Computed substitution trials on a minibinder against the XisI protein

Target, XisI protein from Bacteroidota: MAEVKKYQDIILKVLEDYKGQFKKTSKDIQALIVADKENFHYQLMWLGWDGNRHIFTVITFLSIINGKIWVQQDSTEAGIANMLVEEGIPKSDIVLGYFPSDHRALTEFAAA
Binder, starting sequence: LDEDNGNGKLTKAKLRRLAKKRREQLEKYFERLKQYYKDKGYTDEEAEAIAEEDFKADTRPIN

Modelled complex:
């Protein structure tokens, strides 16, 4: 579907733009985009080592499900959903998937 | 930083604006959570306590 491809392109642009806000915090830690374009899953994560502490942390994870973008995880301060809206995606096509279903109706975004 | 003519780039200035917007959205969400529980028959004090627990869970990053 043309709309799913459009949403995929926007998601990847937003993840790249957000990744670009980080300078390398150390030589041993990187921000990494991992995308499964066939099944419509996209994430940005921290990967590496802070001294002896293993860093393996999802920053944000998104899925396209039934033509809508599900935000499955979001540790950004600005809110990945707001970044998507700035790119022209209507709020009615975004679901905060990390909220319980009963609470989604209390947000500005779609319940499902 | 590089905020130019509003072409959709994610600048540090835009990220600060969106972070403020998200804080405002979360404040409204918390008020709606309290009302949601009041509508279920909880007292004001009960509704606030439950809404605080839900709000913490809903807005906490998952590791």
């Amino acid at each position: 579907m043309a709309e799913v491809k459009k949403y995929q392109d926007i998601i990847l642009k937003v993840l790249e733009d957000y990744k670009g806000q980080f300078k390398k915090t150390s030589k041993d830690i990187q921000a990494l985009i991992v995308a499964d374009k066939e099944n419509f899953h996209y994430q940005l994560m921290w990967l590496g080592w802070d001294g002896n502490r293993h860093i393996f942390t999802v920053i944000t994870f998104l899925s396209i499900i039934n033509g809508k973008i599900w935000v499955q995880q979001d540790s950004t301060e600005a809110g990945i959903a707001n970044m998507l809206v700035e790119e022209g995606i209507p709020k009615s096509d975004i679901v905060l998937g990390y909220f319980p279903s009963d609470h989604r109706a209390l947000t500005e975004f779609a319940a499902a | 930083l590089d905020e130019d003519n509003g072409n959709g780039k994610l600048t540090k200035a835009k990220l600060r604006r969106l972070a403020k917007k998200r804080r405002e959205q979360l404040e409204k969400y918390f008020e709606r959570l309290k009302q949601y529980y009041k509508d279920k028959g909880y007292t004001d004090e009960e509704a606030e306590a439950i809404a605080e627990e839900d709000f913490k869970a809903d807005t906490r990053p998952i590791n």
No binding was measured for anything described here; structures and outcomes alike are computed predictions.

Trial 1. The substitutions were Lys21Asn and Arg32Tyr, both on the binder's first helix. Lys21 sat near target Lys91, a like charge. Arg32 lay against target Leu106, and its side chain hydrogen-bonded to that residue's backbone. The pair ranked lower than the parent sequence, which was retained. Asn21 made no lasting contact, while Tyr32 still covered Leu106 but without the hydrogen bond. Loss of that polar contact may have outweighed any relief of charge repulsion at position 21.

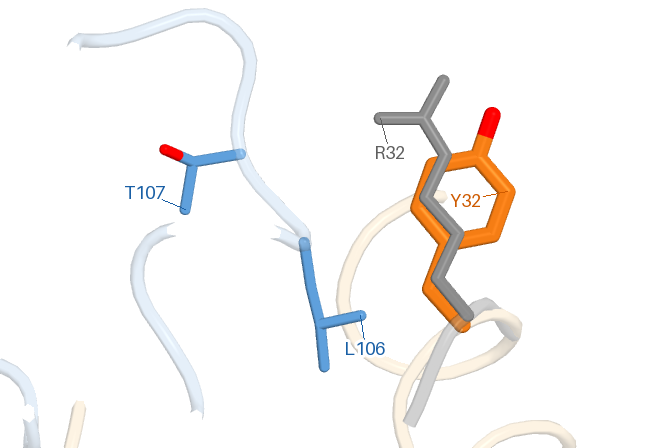
Close-up of Arg32Tyr, with the old side chain in gray, the new one in orange and target residues Leu106 and Thr107 in blue. These views use one predicted model apiece and draw its polar contacts as dashes; the text goes by what most predictions agree on, which may be fewer bonds.

Trial 2. Leu18Met and Tyr37Phe were introduced together, again on the first helix. Leu18 was buried among target Ala78, Asn82, Met83 and Glu86; Tyr37 only grazed target His103. Predicted binding was reduced, and the parent sequence stayed in place. Met18 kept its contacts except that with Asn82, and Phe37 had none. Elsewhere, binder Leu10 came away from Met83, and Asp54 lost its hydrogen bond to His103. The more flexible Met side chain possibly filled this pocket less well, though the two changes cannot be separated.

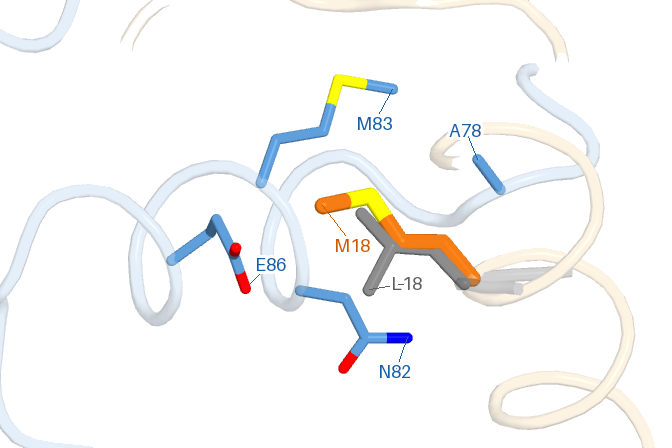
Close-up of Leu18Met with target residues Ala78, Asn82, Met83 and Glu86.

Trial 3. Leu18Met was tried again, now with Tyr29Ala. Tyr29, midway along the first helix, lay against target Phe99, His103, Leu106 and Thr107 and hydrogen-bonded to His103. The calculation strongly disfavored the pair, and the parent sequence was kept. The model did not settle on a trustworthy arrangement, so the new contacts cannot be read. Ala lacks the ring that covered four target residues, which is a likely part of the large loss.

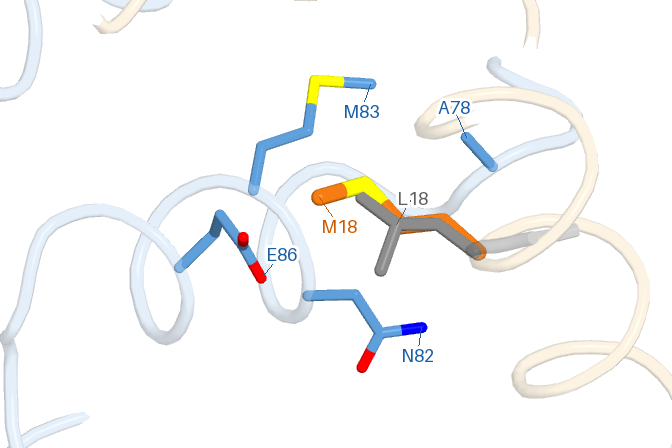
Close-up of Leu18Met with target residues Ala78, Asn82, Met83 and Glu86.

Trial 4. Here Tyr29Phe accompanied Pro61His. Tyr29 had the contacts just described, and Pro61, in the binder's C-terminal loop, came only marginally near target Gln73 and Ser75. The modelled interface improved, and this double variant became the parent sequence. Phe29 remained against Phe99, His103, Leu106 and Thr107 but gave up the hydrogen bond to His103. His61 settled against Gln73, and Asn63 gained a backbone-to-backbone hydrogen bond with Ser75. A ring without a hydroxyl may suit the largely nonpolar surroundings of position 29; how much each substitution contributed is unknown.

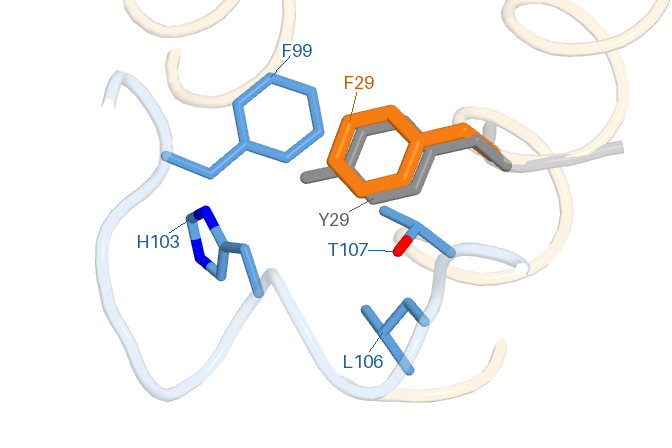
Close-up of Tyr29Phe with target residues Phe99, His103, Leu106 and Thr107.

Trial 5. Arg22Lys and Leu33Ala followed, both on the first helix. Arg22 formed a salt bridge with target Asp74, hydrogen-bonded to the backbone of Thr76 and to Tyr98, and lay against Ala78 and Gly79. Leu33 was packed between His103 and Leu106. The pair ranked far lower, leaving the parent sequence unchanged. Lys22 kept only the Thr76 hydrogen bond and the Gly79 contact, and Ala33 merely brushed Leu106. The lost nonpolar bulk at position 33 and the thinner contacts at position 22 could both have contributed.

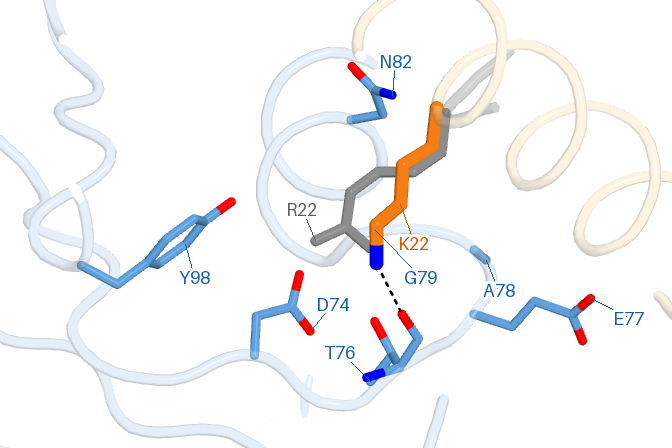
Close-up of Arg22Lys with target residues Asp74, Thr76, Glu77, Ala78, Gly79, Asn82 and Tyr98.

Trial 6. Lys14Phe was paired with Leu18Pro. Lys14 came only slightly near target Glu86, whereas Leu18 held its place among Ala78, Asn82, Met83 and Glu86. The modelled interface deteriorated sharply, and the parent sequence was retained. The binder shifted on the target: Phe14 now met Trp46 and Ile55, Pro18 was left with a marginal contact to Glu77, and Leu10 lost Asp17, Tyr18 and its backbone hydrogen bond to Gln21. Proline fits poorly within a helix, which offers a plausible reason for the disruption.

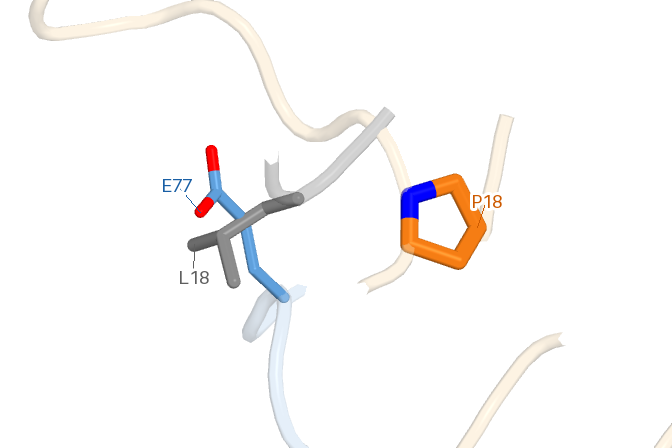
Close-up of Leu18Pro, with the old binder laid onto the new pose, and target residue Glu77.

Trial 7. The substitutions were Ala19Gln and Phe29Val. Ala19, on the first helix, touched target Glu77; Phe29 covered Phe99, His103, Leu106 and Thr107. Predicted binding was reduced, and neither change was carried forward. Gln19 reached Ala78 as well as Glu77, but Val29 no longer met His103. Nearby, Leu15 lost Tyr18, Leu18 lost Met83, and Arg22 lost its hydrogen bond to Tyr98. Val is smaller than Phe and has no ring, so it probably covered this surface less completely.

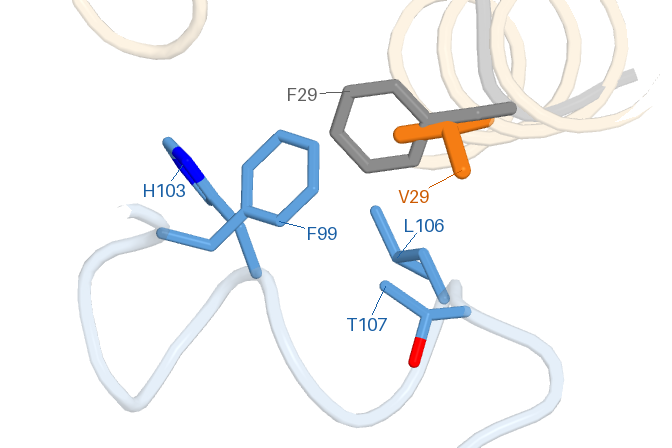
Close-up of Phe29Val with target residues Phe99, His103, Leu106 and Thr107.

Trial 8. Leu15Tyr and Arg22Glu were combined. Leu15 rested on target Tyr18 and Gln21, near the start of the first helix, and Arg22 made its salt bridge to Asp74 along with its neighboring contacts. This variant ranked lower, so the parent sequence stood. Tyr15 kept Tyr18 but exchanged Gln21 for Ala78. Glu22 still lay against Ala78 and Gly79 and hydrogen-bonded to Asn82, yet its links to Asp74, Thr76 and Tyr98 were gone. A negative charge is presumably unwelcome close to Asp74.

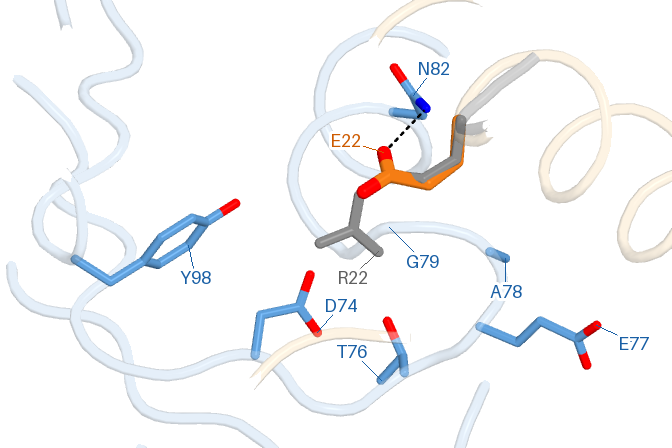
Close-up of Arg22Glu with target residues Asp74, Thr76, Glu77, Ala78, Gly79, Asn82 and Tyr98.

Trial 9. Arg22Gln was made alongside Tyr36Met. Arg22 had the salt bridge to Asp74, hydrogen bonds to Thr76 and Tyr98, and contact with Ala78 and Gly79; Tyr36, farther along the same helix, lay on Leu106. The calculation favored the pair, which became the parent sequence. Gln22 hydrogen-bonded to the backbones of Thr76 and Glu77 and stayed on Ala78, while Met36 still covered Leu106. An uncharged polar side chain may be well matched to exposed backbone groups here, although Tyr36Met could equally have helped.

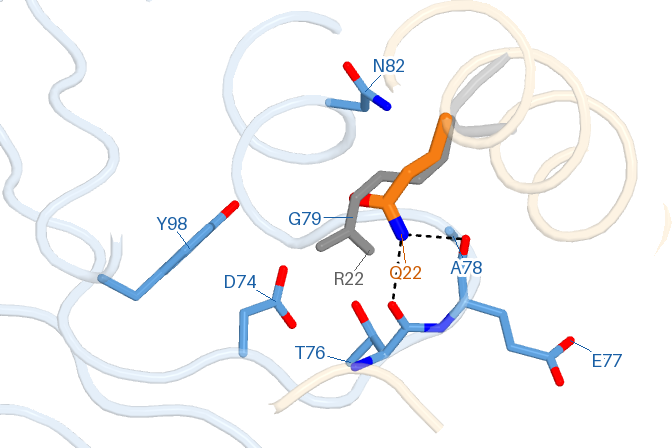
Close-up of Arg22Gln with target residues Asp74, Thr76, Glu77, Ala78, Gly79, Asn82 and Tyr98.

Trial 10. Thr43Ser, in a loop, and Ala57Glu, on the second helix, were tested next. Neither original residue had a lasting contact with the target. The double variant ranked higher and was adopted as the parent sequence. Ser43 and Glu57 made no lasting target contact either, and the only listed change was that Leu15 came away from Met83. The contacts therefore do not explain the gain.

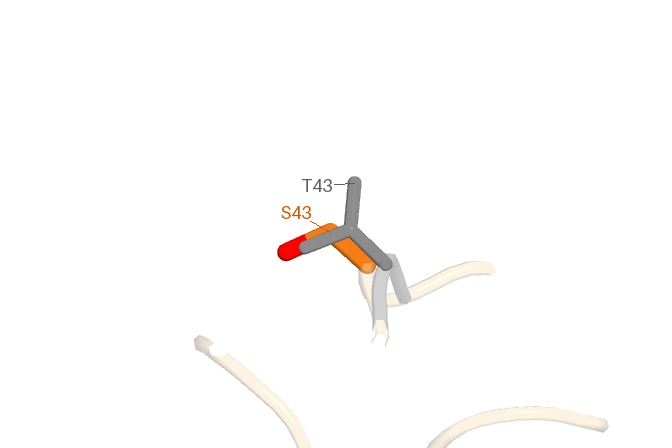
Close-up of Thr43Ser, with no target residue close enough to be drawn.

Trial 11. Arg17His and Asp54Thr were introduced. Arg17, on the first helix, formed a salt bridge with target Glu86, and Asp54, on the second, lay against His103. Predicted binding was reduced, and the parent sequence remained. His17 had no lasting contact with the target, and Thr54 only skimmed His103. Loss of the opposite-charge pairing with Glu86 is a reasonable partial explanation, with the weakened contact at His103 as another.

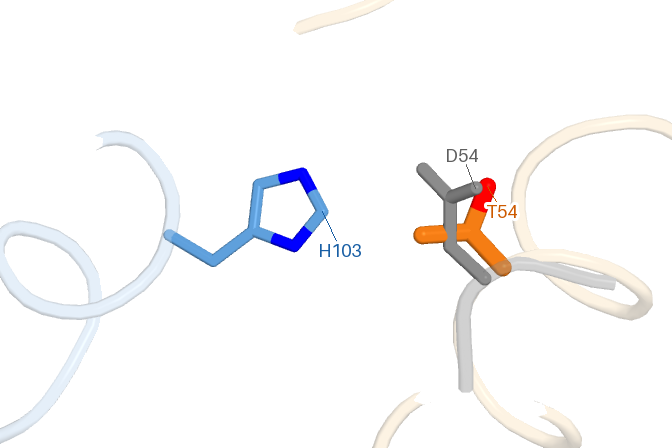
Close-up of Asp54Thr with target residue His103.

Trial 12. Arg17Lys was paired with Ala19Lys. As before, Arg17 was bridged to Glu86 and Ala19 touched Glu77. Predicted binding was essentially unchanged, and the parent sequence was kept. Lys17 lost the salt bridge to Glu86, whereas Lys19 formed a new one with Glu77 and also reached Ala78. One charge pairing may thus have compensated for the other, but the pair was not tested apart.

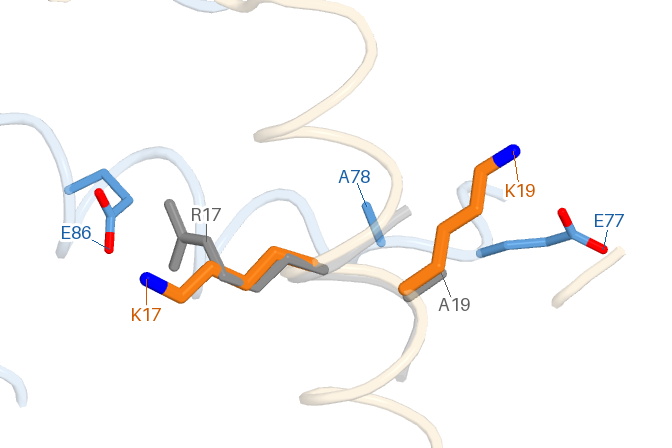
Close-up of Ala19Lys and Arg17Lys with target residues Glu77, Ala78 and Glu86.

Trial 13. Lys9Leu and Ala19Leu came together. Lys9, in the N-terminal loop, was only slightly in touch with target Lys13 and Asp17; Ala19 again met Glu77. The modelled interface deteriorated, and the parent sequence stayed. Leu9 kept a faint contact with Asp17, and Leu19 spread over Glu77 and Ala78. Meanwhile Leu10 lost Met83 and its backbone hydrogen bond to Gln21, and Leu15 lost Tyr18. Added nonpolar bulk beside the charged Glu77 was perhaps of little use.

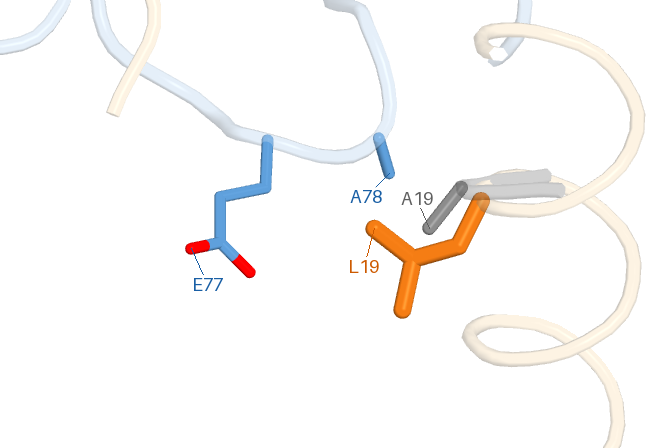
Close-up of Ala19Leu with target residues Glu77 and Ala78.

Trial 14. Gln22Arg and Phe29Tyr returned two positions to their starting residues. Gln22 hydrogen-bonded to the backbones of Thr76 and Glu77 and lay on Ala78; Phe29 covered its usual four residues. The variant ranked lower than the parent sequence, which was kept. Arg22 recovered the Asp74 salt bridge and the Tyr98 hydrogen bond, and Tyr29 recovered its hydrogen bond to His103. More polar contacts thus came with a poorer prediction, possibly because burying polar groups carries a cost.

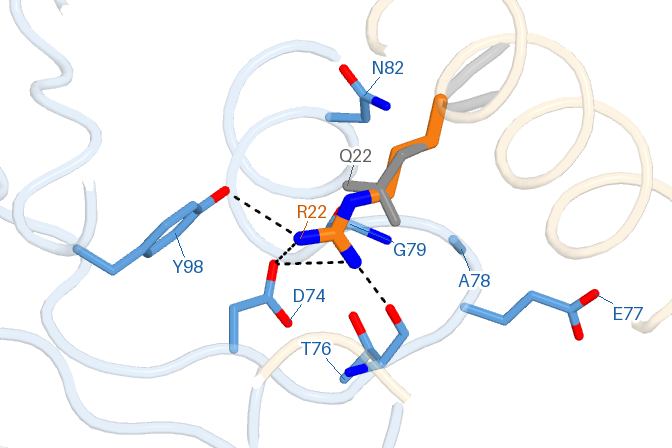
Close-up of Gln22Arg with target residues Asp74, Thr76, Glu77, Ala78, Gly79, Asn82 and Tyr98.

Trial 15. Leu15Ile was combined with Phe29Trp. Leu15 touched Tyr18 and Gln21, and Phe29 lay over Phe99, His103, Leu106 and Thr107. The pair was strongly disfavored by the calculation and was not carried forward. Ile15 lost Tyr18. Trp29 kept all four neighbors and added a hydrogen bond to the backbone of His103, while Leu18 lost Asn82. The larger Trp may have been too bulky for the site, but Leu15Ile could also have contributed.

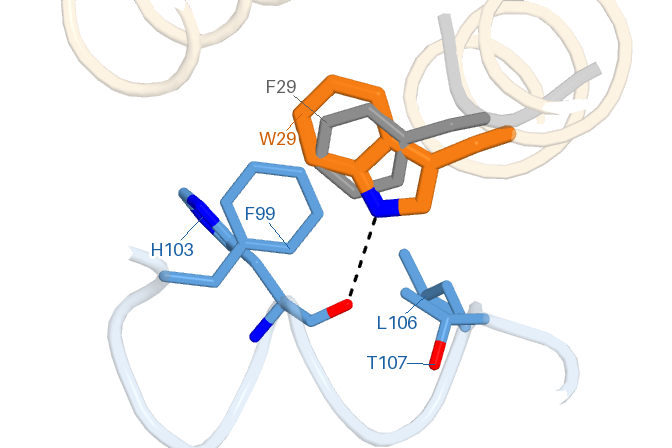
Close-up of Phe29Trp with target residues Phe99, His103, Leu106 and Thr107.

Trial 16. The substitutions were Gln22Ser and Phe29Met. Gln22 held the backbones of Thr76 and Glu77, and Phe29 its four-residue patch. Predicted binding was reduced, and the parent sequence was retained. Ser22 kept only the hydrogen bond to the Glu77 backbone, and Met29 met Phe99 and His103 but not Leu106 or Thr107. Ser is shorter than Gln, and Met has no ring, so both probably left part of the surface uncovered.

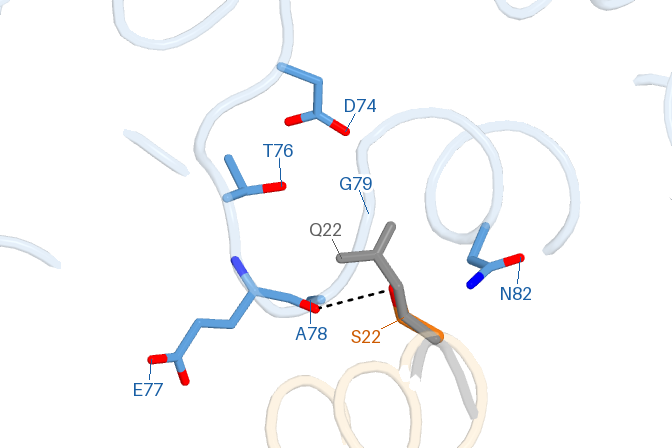
Close-up of Gln22Ser with target residues Asp74, Thr76, Glu77, Ala78, Gly79 and Asn82.

Trial 17. Lys14Gln and Leu15Glu were made side by side on the first helix. Lys14 was marginally close to Glu86, and Leu15 was packed against Tyr18 and Gln21. The variant ranked lower, and the parent sequence stood. Gln14 had no lasting contact, and Glu15 only grazed Tyr18, Gln21 and Ala78. Leu10 lost Asp17, while His61 moved from Gln73 to Asp74 and Tyr98. A charged side chain is likely a poor replacement for Leu in this packed position.

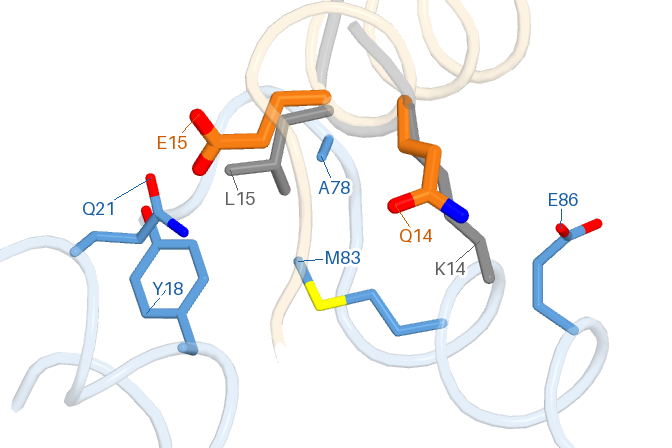
Close-up of Leu15Glu and Lys14Gln with target residues Tyr18, Gln21, Ala78, Met83 and Glu86.

Trial 18. Gln22Arg was tested with Phe29Leu. The original pair bound the Thr76 and Glu77 backbones and covered the Phe99 to Thr107 patch, respectively. The calculation disfavored the change, so the parent sequence was kept. Arg22 again had its salt bridge to Asp74 and hydrogen bonds to Thr76 and Tyr98, but Leu29 reached only Phe99 and Leu106. The smaller, non-aromatic side chain probably gave poorer coverage.

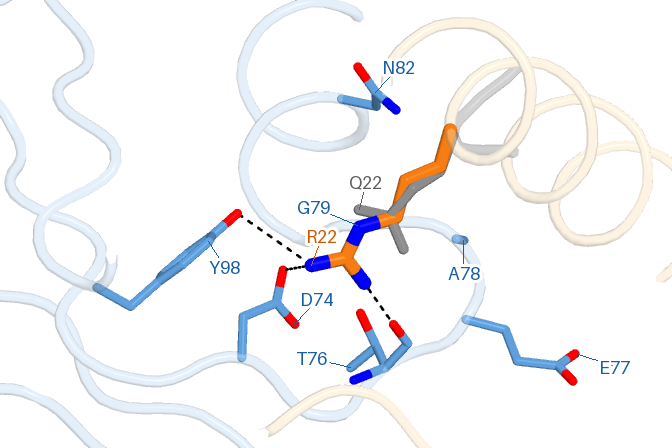
Close-up of Gln22Arg with target residues Asp74, Thr76, Glu77, Ala78, Gly79, Asn82 and Tyr98.

Trial 19. Gln22Arg was joined by His61Pro. Gln22 had its two backbone hydrogen bonds, and His61 lay on Gln73. This combination ranked lower, and the parent sequence was unchanged. Arg22 regained Asp74 and Tyr98, whereas Pro61 had no lasting target contact and Asn63 lost its backbone hydrogen bond with Ser75. Loosening of the C-terminal loop may have contributed, since Pro cannot replace the contact His made.

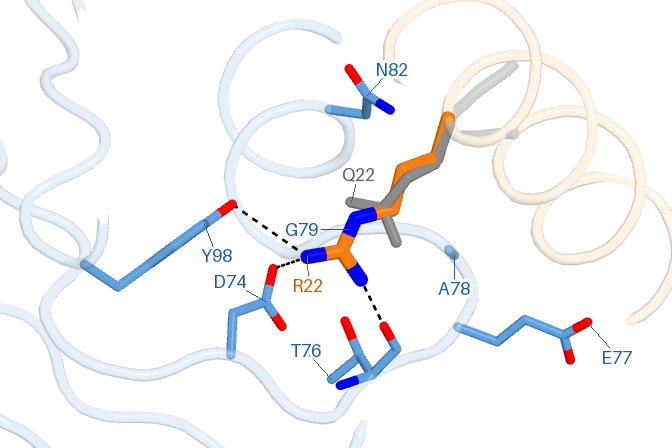
Close-up of Gln22Arg with target residues Asp74, Thr76, Glu77, Ala78, Gly79, Asn82 and Tyr98.

The best sequence overall was the parent sequence adopted in Trial 10, which ranked far higher than the starting design. It carries Arg22Gln, Tyr29Phe, Tyr36Met, Thr43Ser, Ala57Glu and Pro61His.
Binder, final sequence: LDEDNGNGKLTKAKLRRLAKKQREQLEKFFERLKQMYKDKGYSDEEAEAIAEEDFKEDTRHIN

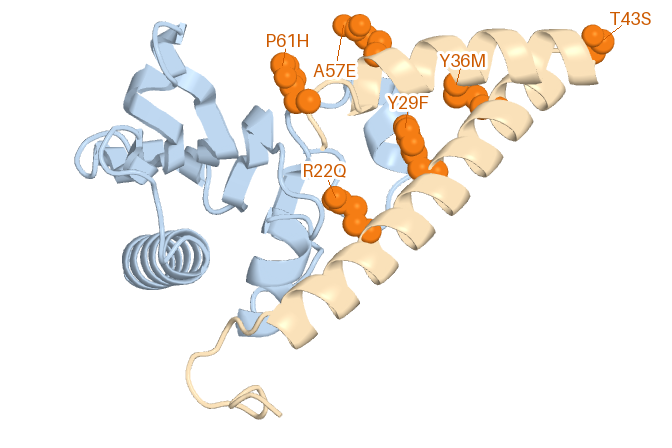
The whole final complex, with the target in pale blue, the binder in pale orange and the side chains that differ from the start as orange spheres.

What this target wants from a binder. The predictions favor a first helix that presents nonpolar side chains to two patches of the target. At position 29, Phe is preferred against Phe99, His103, Leu106 and Thr107: Ala, Val, Leu, Met, Trp and Tyr all appeared in lower-ranking variants, though always with a second substitution. Leu is the safest choice at position 18, where Met and Pro fared worse, and at position 15, where Tyr, Ile and Glu did. Leu33 also appears worth keeping, on the evidence of one paired trial.

Position 22 needs a polar side chain that can reach the backbones of Thr76 and Glu77. Gln is favored; Lys, Glu, Ser and a return to Arg all accompanied lower ranks, so a salt bridge to Asp74 is no guarantee of a better prediction. Near Glu86, Arg17 is a sound choice, and a positive charge at position 19 can meet Glu77, but only Arg17Lys with Ala19Lys held its rank. Arg32 and Asp54 are best left alone. In the C-terminal loop, His61 is tentatively preferred over Pro.

The predictions advise against proline within the first helix, small residues at positions 29 and 33, and charge at position 15. The gain from Thr43Ser with Ala57Glu is a reminder that contacts do not account for everything.